Q: What stands out at this site on dihydroneopterin aldolase?

A: A helix leucine, a hydrophobic side chain in a patch rich in arginines. All structures and outcomes here come from computation, not measurement.

Q: The target sequence is: MQRDGVQLVDVGFHGLAVSCVIGVRESERLSAQDVLLDLSVRYDAARAIASDSLEDAIDYTAAARWCAACLRRSRFRLLERACAALAEGLLDEFSAATEVRVTLRKPRALQEGDYAYASLHRVR

The starting nanobody is: QVQLVESGGALVQPGGSLRLSCAASGFIDKDDILRWYRQAPGKEREWVAGMIDSEGITSYEDSVKGRFTISRDDARNTVYLQMNSLKPEDTAVYYCNVLGEEEYWGQGTQVTVSS

Predicted starting complex, target first:
Amino acid sequence: MQRDGVQLVDVGFHGLAVSCVIGVRESERLSAQDVLLDLSVRYDAARAIASDSLEDAIDYTAAARWCAACLRRSRFRLLERACAALAEGLLDEFSAATEVRVTLRKPRALQEGDYAYASLHRVR
Amino acid sequence: QVQLVESGGALVQPGGSLRLSCAASGFIDKDDILRWYRQAPGKEREWVAGMIDSEGITSYEDSVKGRFTISRDDARNTVYLQMNSLKPEDTAVYYCNVLGEEEYWGQGTQVTVSS
């Protein structure tokens, strides 16, 4: 169709709370803590826009569940490693995705600060 | 799914010893976090001890260090809390806890330290 060009959109969420084991300190290895996940996934949504159908779109609810499961299972030590694993896994799980941006925040990591964080941008 | 059943709670005199057992009905992985909590009457549940086999970590709340020892027996699928030099302030219901992908609690066993 004449108007079926590439239409790049970002979909995702901010502030998804996941209770998981993350960190290197002994106390962090022995108990779960909340981390906050921001995710942005870019894909060509021309078909999803035309059809208004979830089967043509990246399902950010499914991405949220996948990320939460990965964090709970993996018990990462470093935020950087967690971000990399999430980004790589999301590109593998959601073949339509061309880019992902992952940010993880640890609100309890600093006594005097709001949070520690890592952010990673991965392009296919 | 894991079910946990604690046993070994009893009435003991100060200075005495007890060993608590926590039998698990499902598999406990070496990566699972094994913990003991306790709750005294009118108080909040508090962490007592924890361990992770795969990481070689054991840790204790300050008031029980040197008196309590957490351990596990893989063959029996059981977690233990050895309690020595018991004091009246150790009186509580003791709970076994396993944290893997999900968190599981036992029903508790009563320990009473009284003369």

Numbering each chain sequentially, how do they meet?

A: That leucine, target L30, touches binder I33 and R35 in CDR1, and I52 and I57 in CDR2. Binder E55 and E101 pair with target arginines.

Q: What do the CDR3 mutations L99->Y and G100->I do?

A: The variant outperforms the start in silico and becomes the current lead. Y99 rests against target V21 and A32, which leucine only grazes, and the I100 backbone hydrogen-bonds to target R75. These gains seem to outweigh the loss of binder E101's salt bridge to target R73.

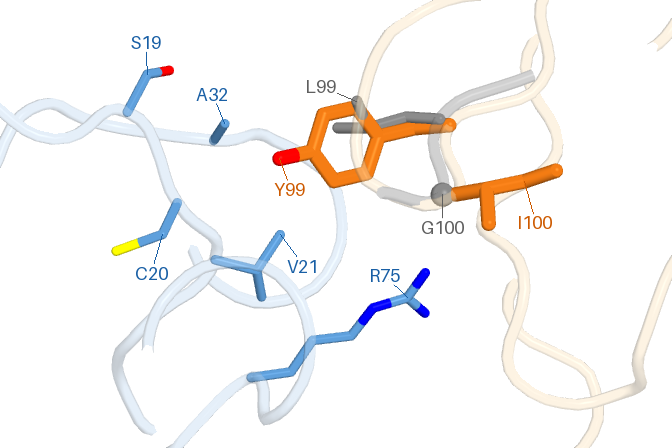
L99->Y and G100->I near target V21, A32 and R75, with old side chains gray, new ones orange and target residues blue. In every panel, a dashed line is a polar contact in that particular model; the discussion ignores those that don't recur across predictions.

Q: And I57->L with E101->D?

A: That pair is computed to be unfavorable. L57 keeps isoleucine's contacts with target E26, R29 and L30, but the shorter D101 leaves target R73, which may be the cost.

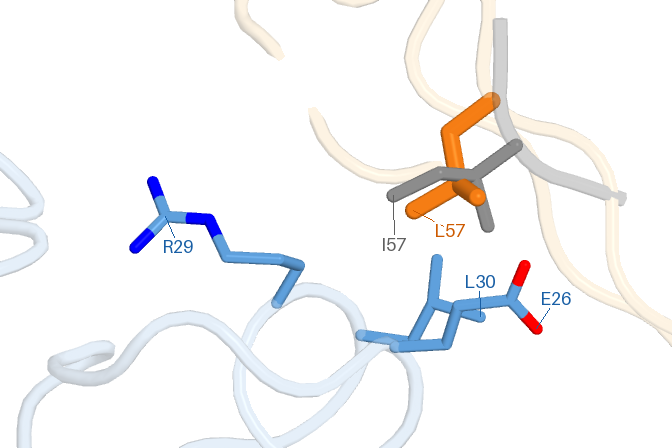
I57->L beside target E26, R29 and L30.

Q: What about Y99->F and I100->G?

A: This variant underperforms in silico. F99 keeps target A32 but loses V21, and the backbone hydrogen bond to target R75 shifts from position 100 to 99. Reduced packing is a plausible cause.

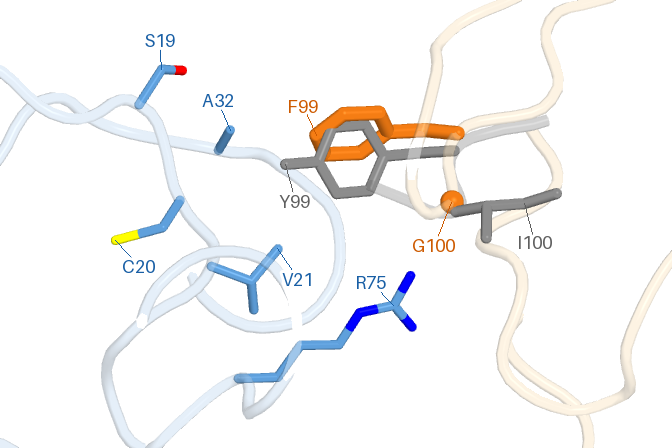
Y99->F and I100->G near target V21, A32 and R75.

Q: How does D32->F in CDR1 fare with Y99->P?

A: It is computed to be strongly unfavorable. No reliable binding arrangement emerges, so the new contacts are unknown. Proline removes the aromatic ring lying on target V21 and A32 and might distort CDR3.

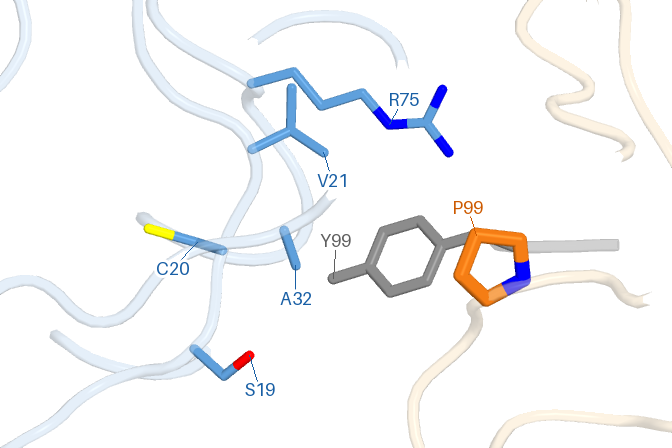
Y99->P overlaid on the current lead's pose, near target V21 and A32.

Q: And R35->S with I52->Q?

A: The variant outperforms the current lead in silico and replaces it. Position 35 gives up its hydrogen bond to the target L30 backbone, and position 52 its packing against R29 and L30. However, binder I33 now reaches target V21, and framework W47 settles against target L30 and S31. Removing the long arginine may let these neighbors fit closer.

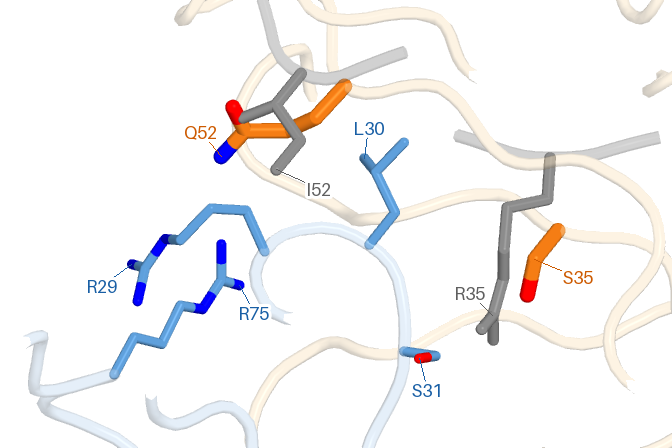
R35->S and I52->Q near target R29, L30, S31 and R75.

Q: What comes of S59->R in CDR2 and E103->Q in CDR3?

A: They are computed to be about neutral, so the current lead stays. R59 gains a salt bridge to target E26 and contact with L30. Q103 loses the hydrogen bond to target S19, and binder W47 leaves target S31, so gains and losses may cancel.

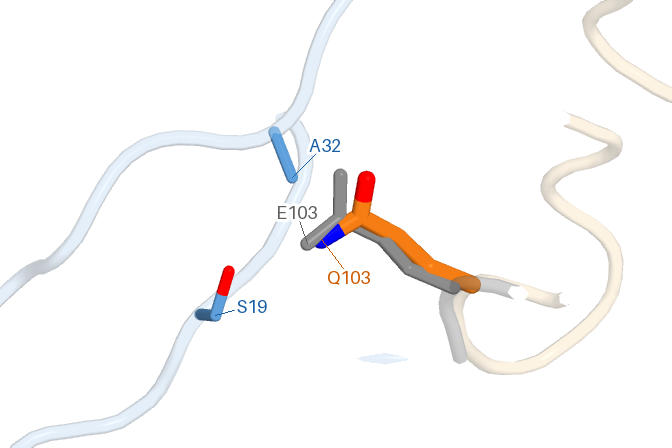
E103->Q beside target S19 and A32.

Q: What about G50->S and S59->G, both in CDR2?

A: Together they underperform in silico. S50 adds packing against target L30 and a hydrogen bond to its backbone, while position 59 remains peripheral. Binder W47 loses target L30 and S31, perhaps crowded out by the new serine.

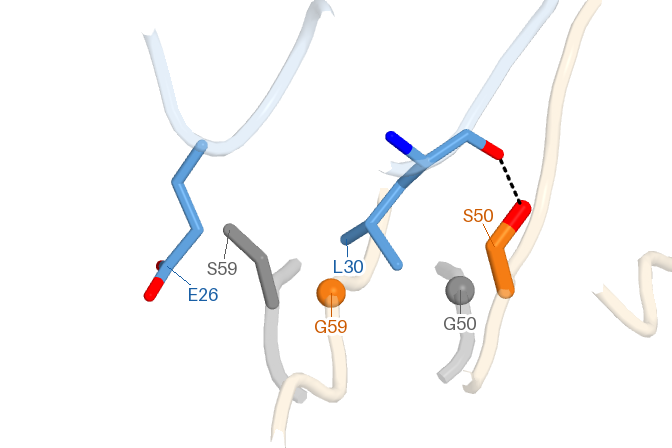
G50->S and S59->G near target E26 and L30.

Q: And Y99->F with E101->H?

A: That variant underperforms by a wide margin in silico. In the current lead, the Y99 hydroxyl hydrogen-bonds to the backbone of target V21 and R72. Phenylalanine cannot, and it also loses target C20 and R75. H101 only skims target R73, so either mutation could contribute.

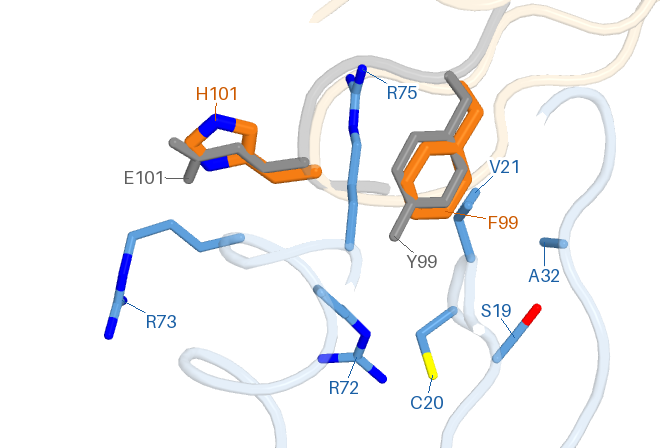
Y99->F and E101->H near target V21, R72, R73 and R75.

Q: How do S35->R and Y99->W compare?

A: They are computed to be highly unfavorable. R35 regains its bond to the target L30 backbone, but binder W47 loses L30, and I33 loses target V21 and R75. W99 spreads onto target S19 yet lacks tyrosine's hydrogen bonds. New polar contacts elsewhere apparently cannot compensate.

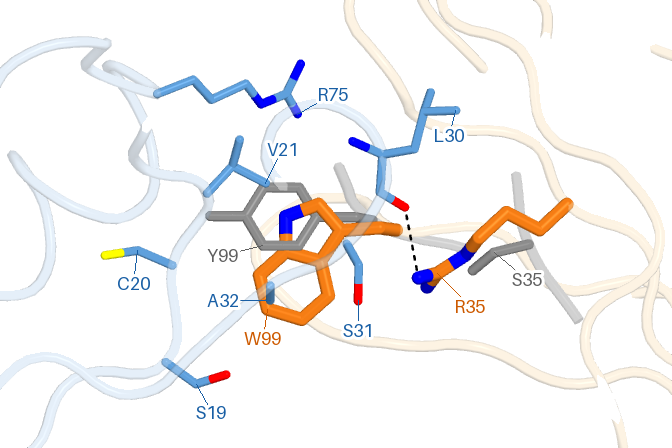
S35->R and Y99->W near target S19, V21, L30 and A32.

Q: What happens with G50->S and E55->P in CDR2?

A: The variant underperforms heavily in silico. Proline removes the salt bridge to target R77, a likely cost. S50 again bonds to the target L30 backbone as binder W47 loses that leucine, and binder I33 slips off target V21 and R75.

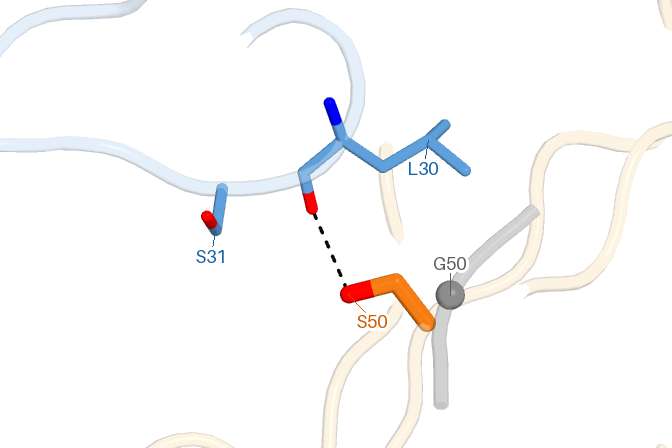
G50->S beside target L30 and S31.

Q: And I33->F with Y99->F?

A: This is computed to be very unfavorable, and the complex cannot be modelled with confidence. Binder I33 normally fits among target V21, L30 and R75, where a ring may be too bulky. The Y99 hydroxyl is gone as well.

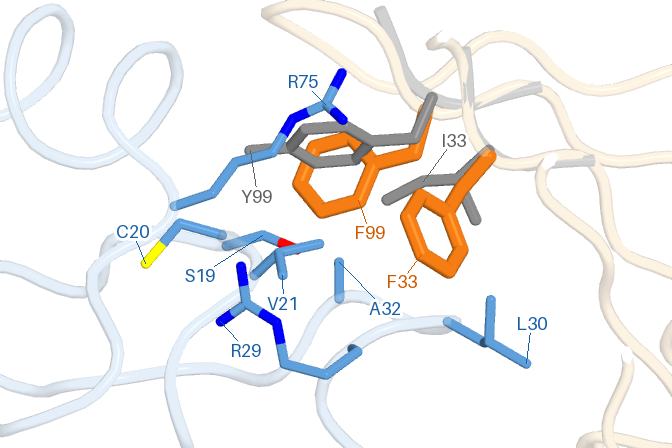
I33->F and Y99->F overlaid on the current lead's pose, near target V21, L30 and R75.

Q: What about Y99->W with E102->R in CDR3?

A: In silico, it underperforms severely. Tryptophan again lacks the bonds to the target V21 and R72 backbone, and binder W47 loses its packing. Binder E102 only brushes target R72, and R102 finds no lasting partner.

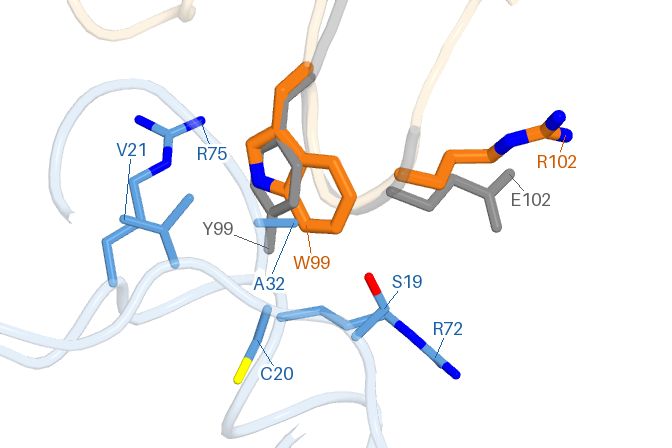
Y99->W and E102->R near target V21, A32, R72 and R75.

Q: What do I57->L and E101->D do on the current lead?

A: Here they are computed to be favorable, and both carry forward. L57 keeps the same helix contacts, and D101 now holds on to target R73. Binder W47 trades packing against target L30 for a hydrogen bond to its backbone. The same pair is unfavorable without S35 and Q52, so its predicted effect depends on the surrounding sequence.

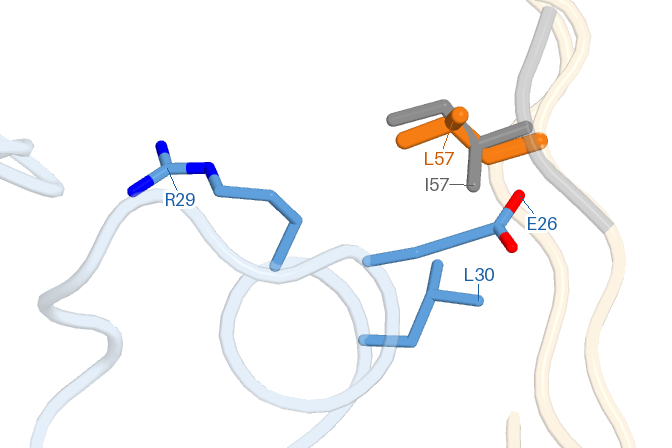
I57->L beside target E26, R29 and L30.

Q: And I33->M with S35->G?

A: The variant greatly underperforms the new current lead in silico. M33 gains target R29 and S31 but loses R75, G35 gives up serine's faint contact with L30, and binder L57 leaves target R29. These shifts do not readily explain so large a drop.

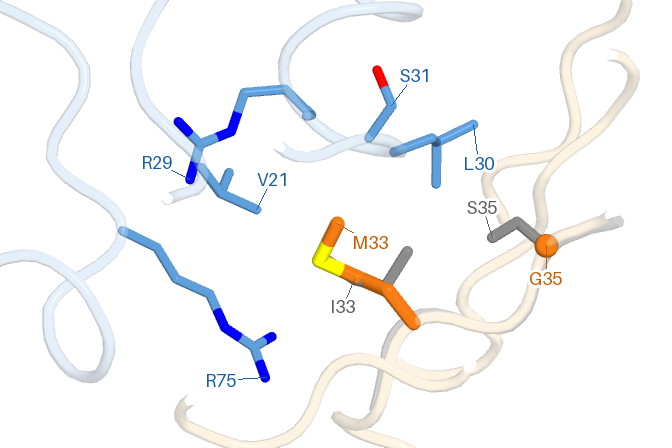
I33->M and S35->G near target V21, R29, L30 and R75.

Q: How about D101->H and E103->Y?

A: They are computed to be strongly unfavorable. H101 still touches target R73, while Y103 swaps the hydrogen bond to target S19 for one to the A32 backbone. Binder I33, W47 and Y99 each lose contact, and removing acidic groups near an arginine-rich surface may also hurt.

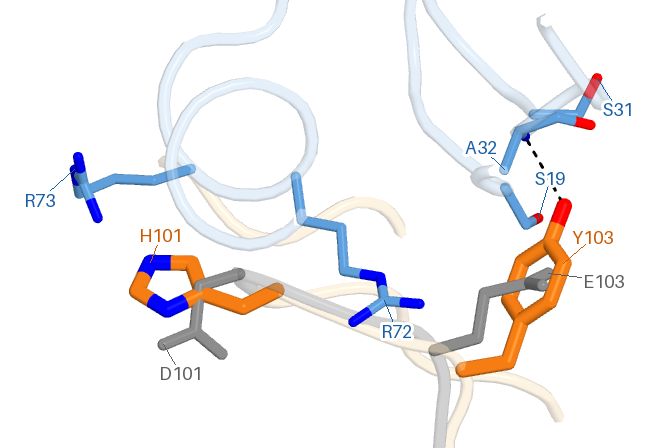
D101->H and E103->Y near target S19, A32 and R73.

Q: What do Y99->M and I100->S give?

A: A variant that underperforms sharply in silico. Both positions keep their backbone hydrogen bonds to target R75, but methionine loses tyrosine's bonds to V21 and R72 and much of its packing. Binder D101 and E103 let go of target R73 and S19, suggesting a looser CDR3.

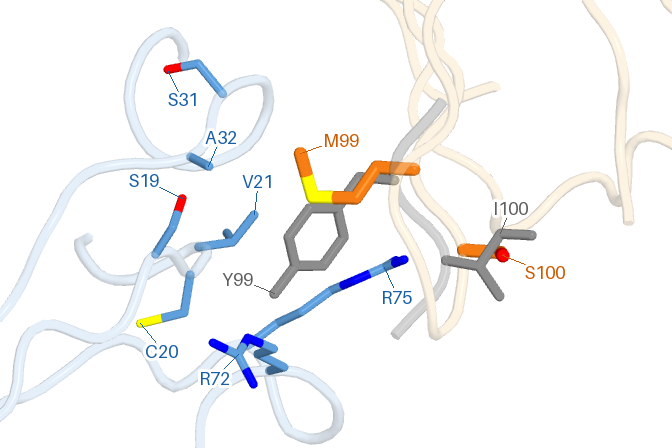
Y99->M and I100->S near target V21, A32, R72 and R75.

Q: And I33->K with E102->S?

A: That pair is computed to be highly unfavorable, with no dependable placement of the binder. Since E102 is marginal to the interface, the likelier problem is a positive charge beside target V21, L30 and R75.

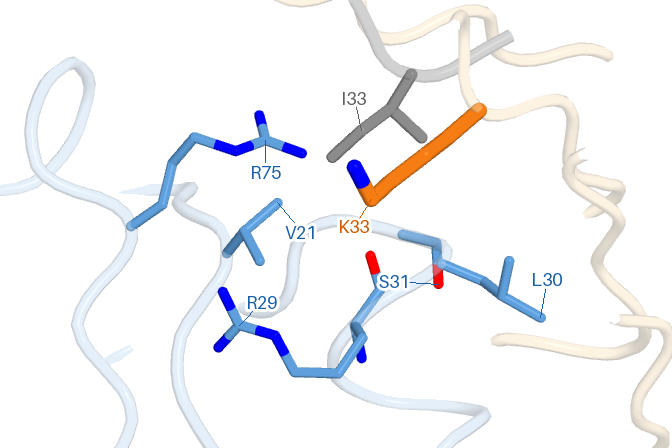
I33->K near target V21, L30 and R75.

Q: What about D32->F with I33->W?

A: It underperforms drastically in silico, and its binding geometry is uncertain. Tryptophan may overfill isoleucine's space, while F32 removes an acid lying near target R75.

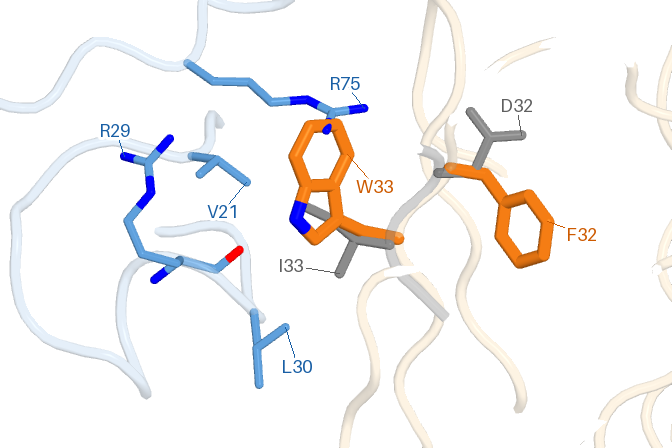
D32->F and I33->W overlaid on the current lead's pose, near target V21, L30 and R75.

Q: Which design comes out best overall?

A: The one carrying R35->S, I52->Q, I57->L, L99->Y, G100->I and E101->D. It far outperforms the start in silico, with a confidently predicted interface.

Its sequence is: QVQLVESGGALVQPGGSLRLSCAASGFIDKDDILSWYRQAPGKEREWVAGMQDSEGLTSYEDSVKGRFTISRDDARNTVYLQMNSLKPEDTAVYYCNVYIDEEYWGQGTQVTVSS

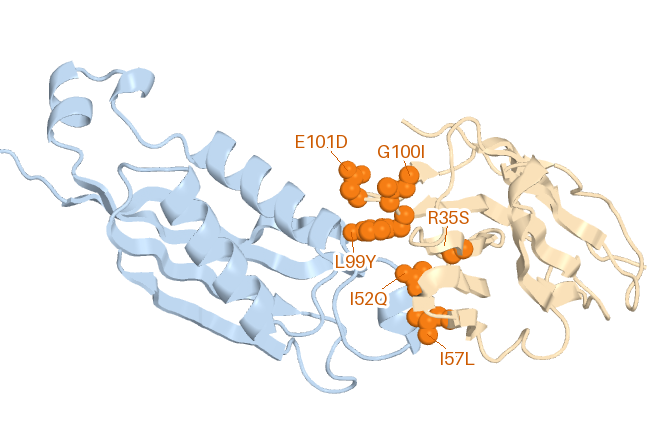
The final complex, with the target pale blue, the binder pale orange and side chains that differ from the start as orange spheres.

Q: So what does this target want from a binder?

A: The predictions favor tyrosine at binder position 99, whose ring lies against target C20, V21 and A32 while its hydroxyl bonds to the backbone. They favor compact, hydrophobic isoleucine at 33, an aliphatic residue at 57 against the helix, and small residues at 35 and 50, which seem to leave room for W47 beside target L30. Acidic E55, D101 and E103 meet target R77, R73 and S19 respectively, while the backbone at binder positions 31 and 100 holds target R75.

The predictions disfavor replacing Y99, even with another aromatic, putting larger or charged residues at 33, adding serine at 50, or stripping the acids that face arginines. Because the mutations come in pairs, each single-position preference is an inference.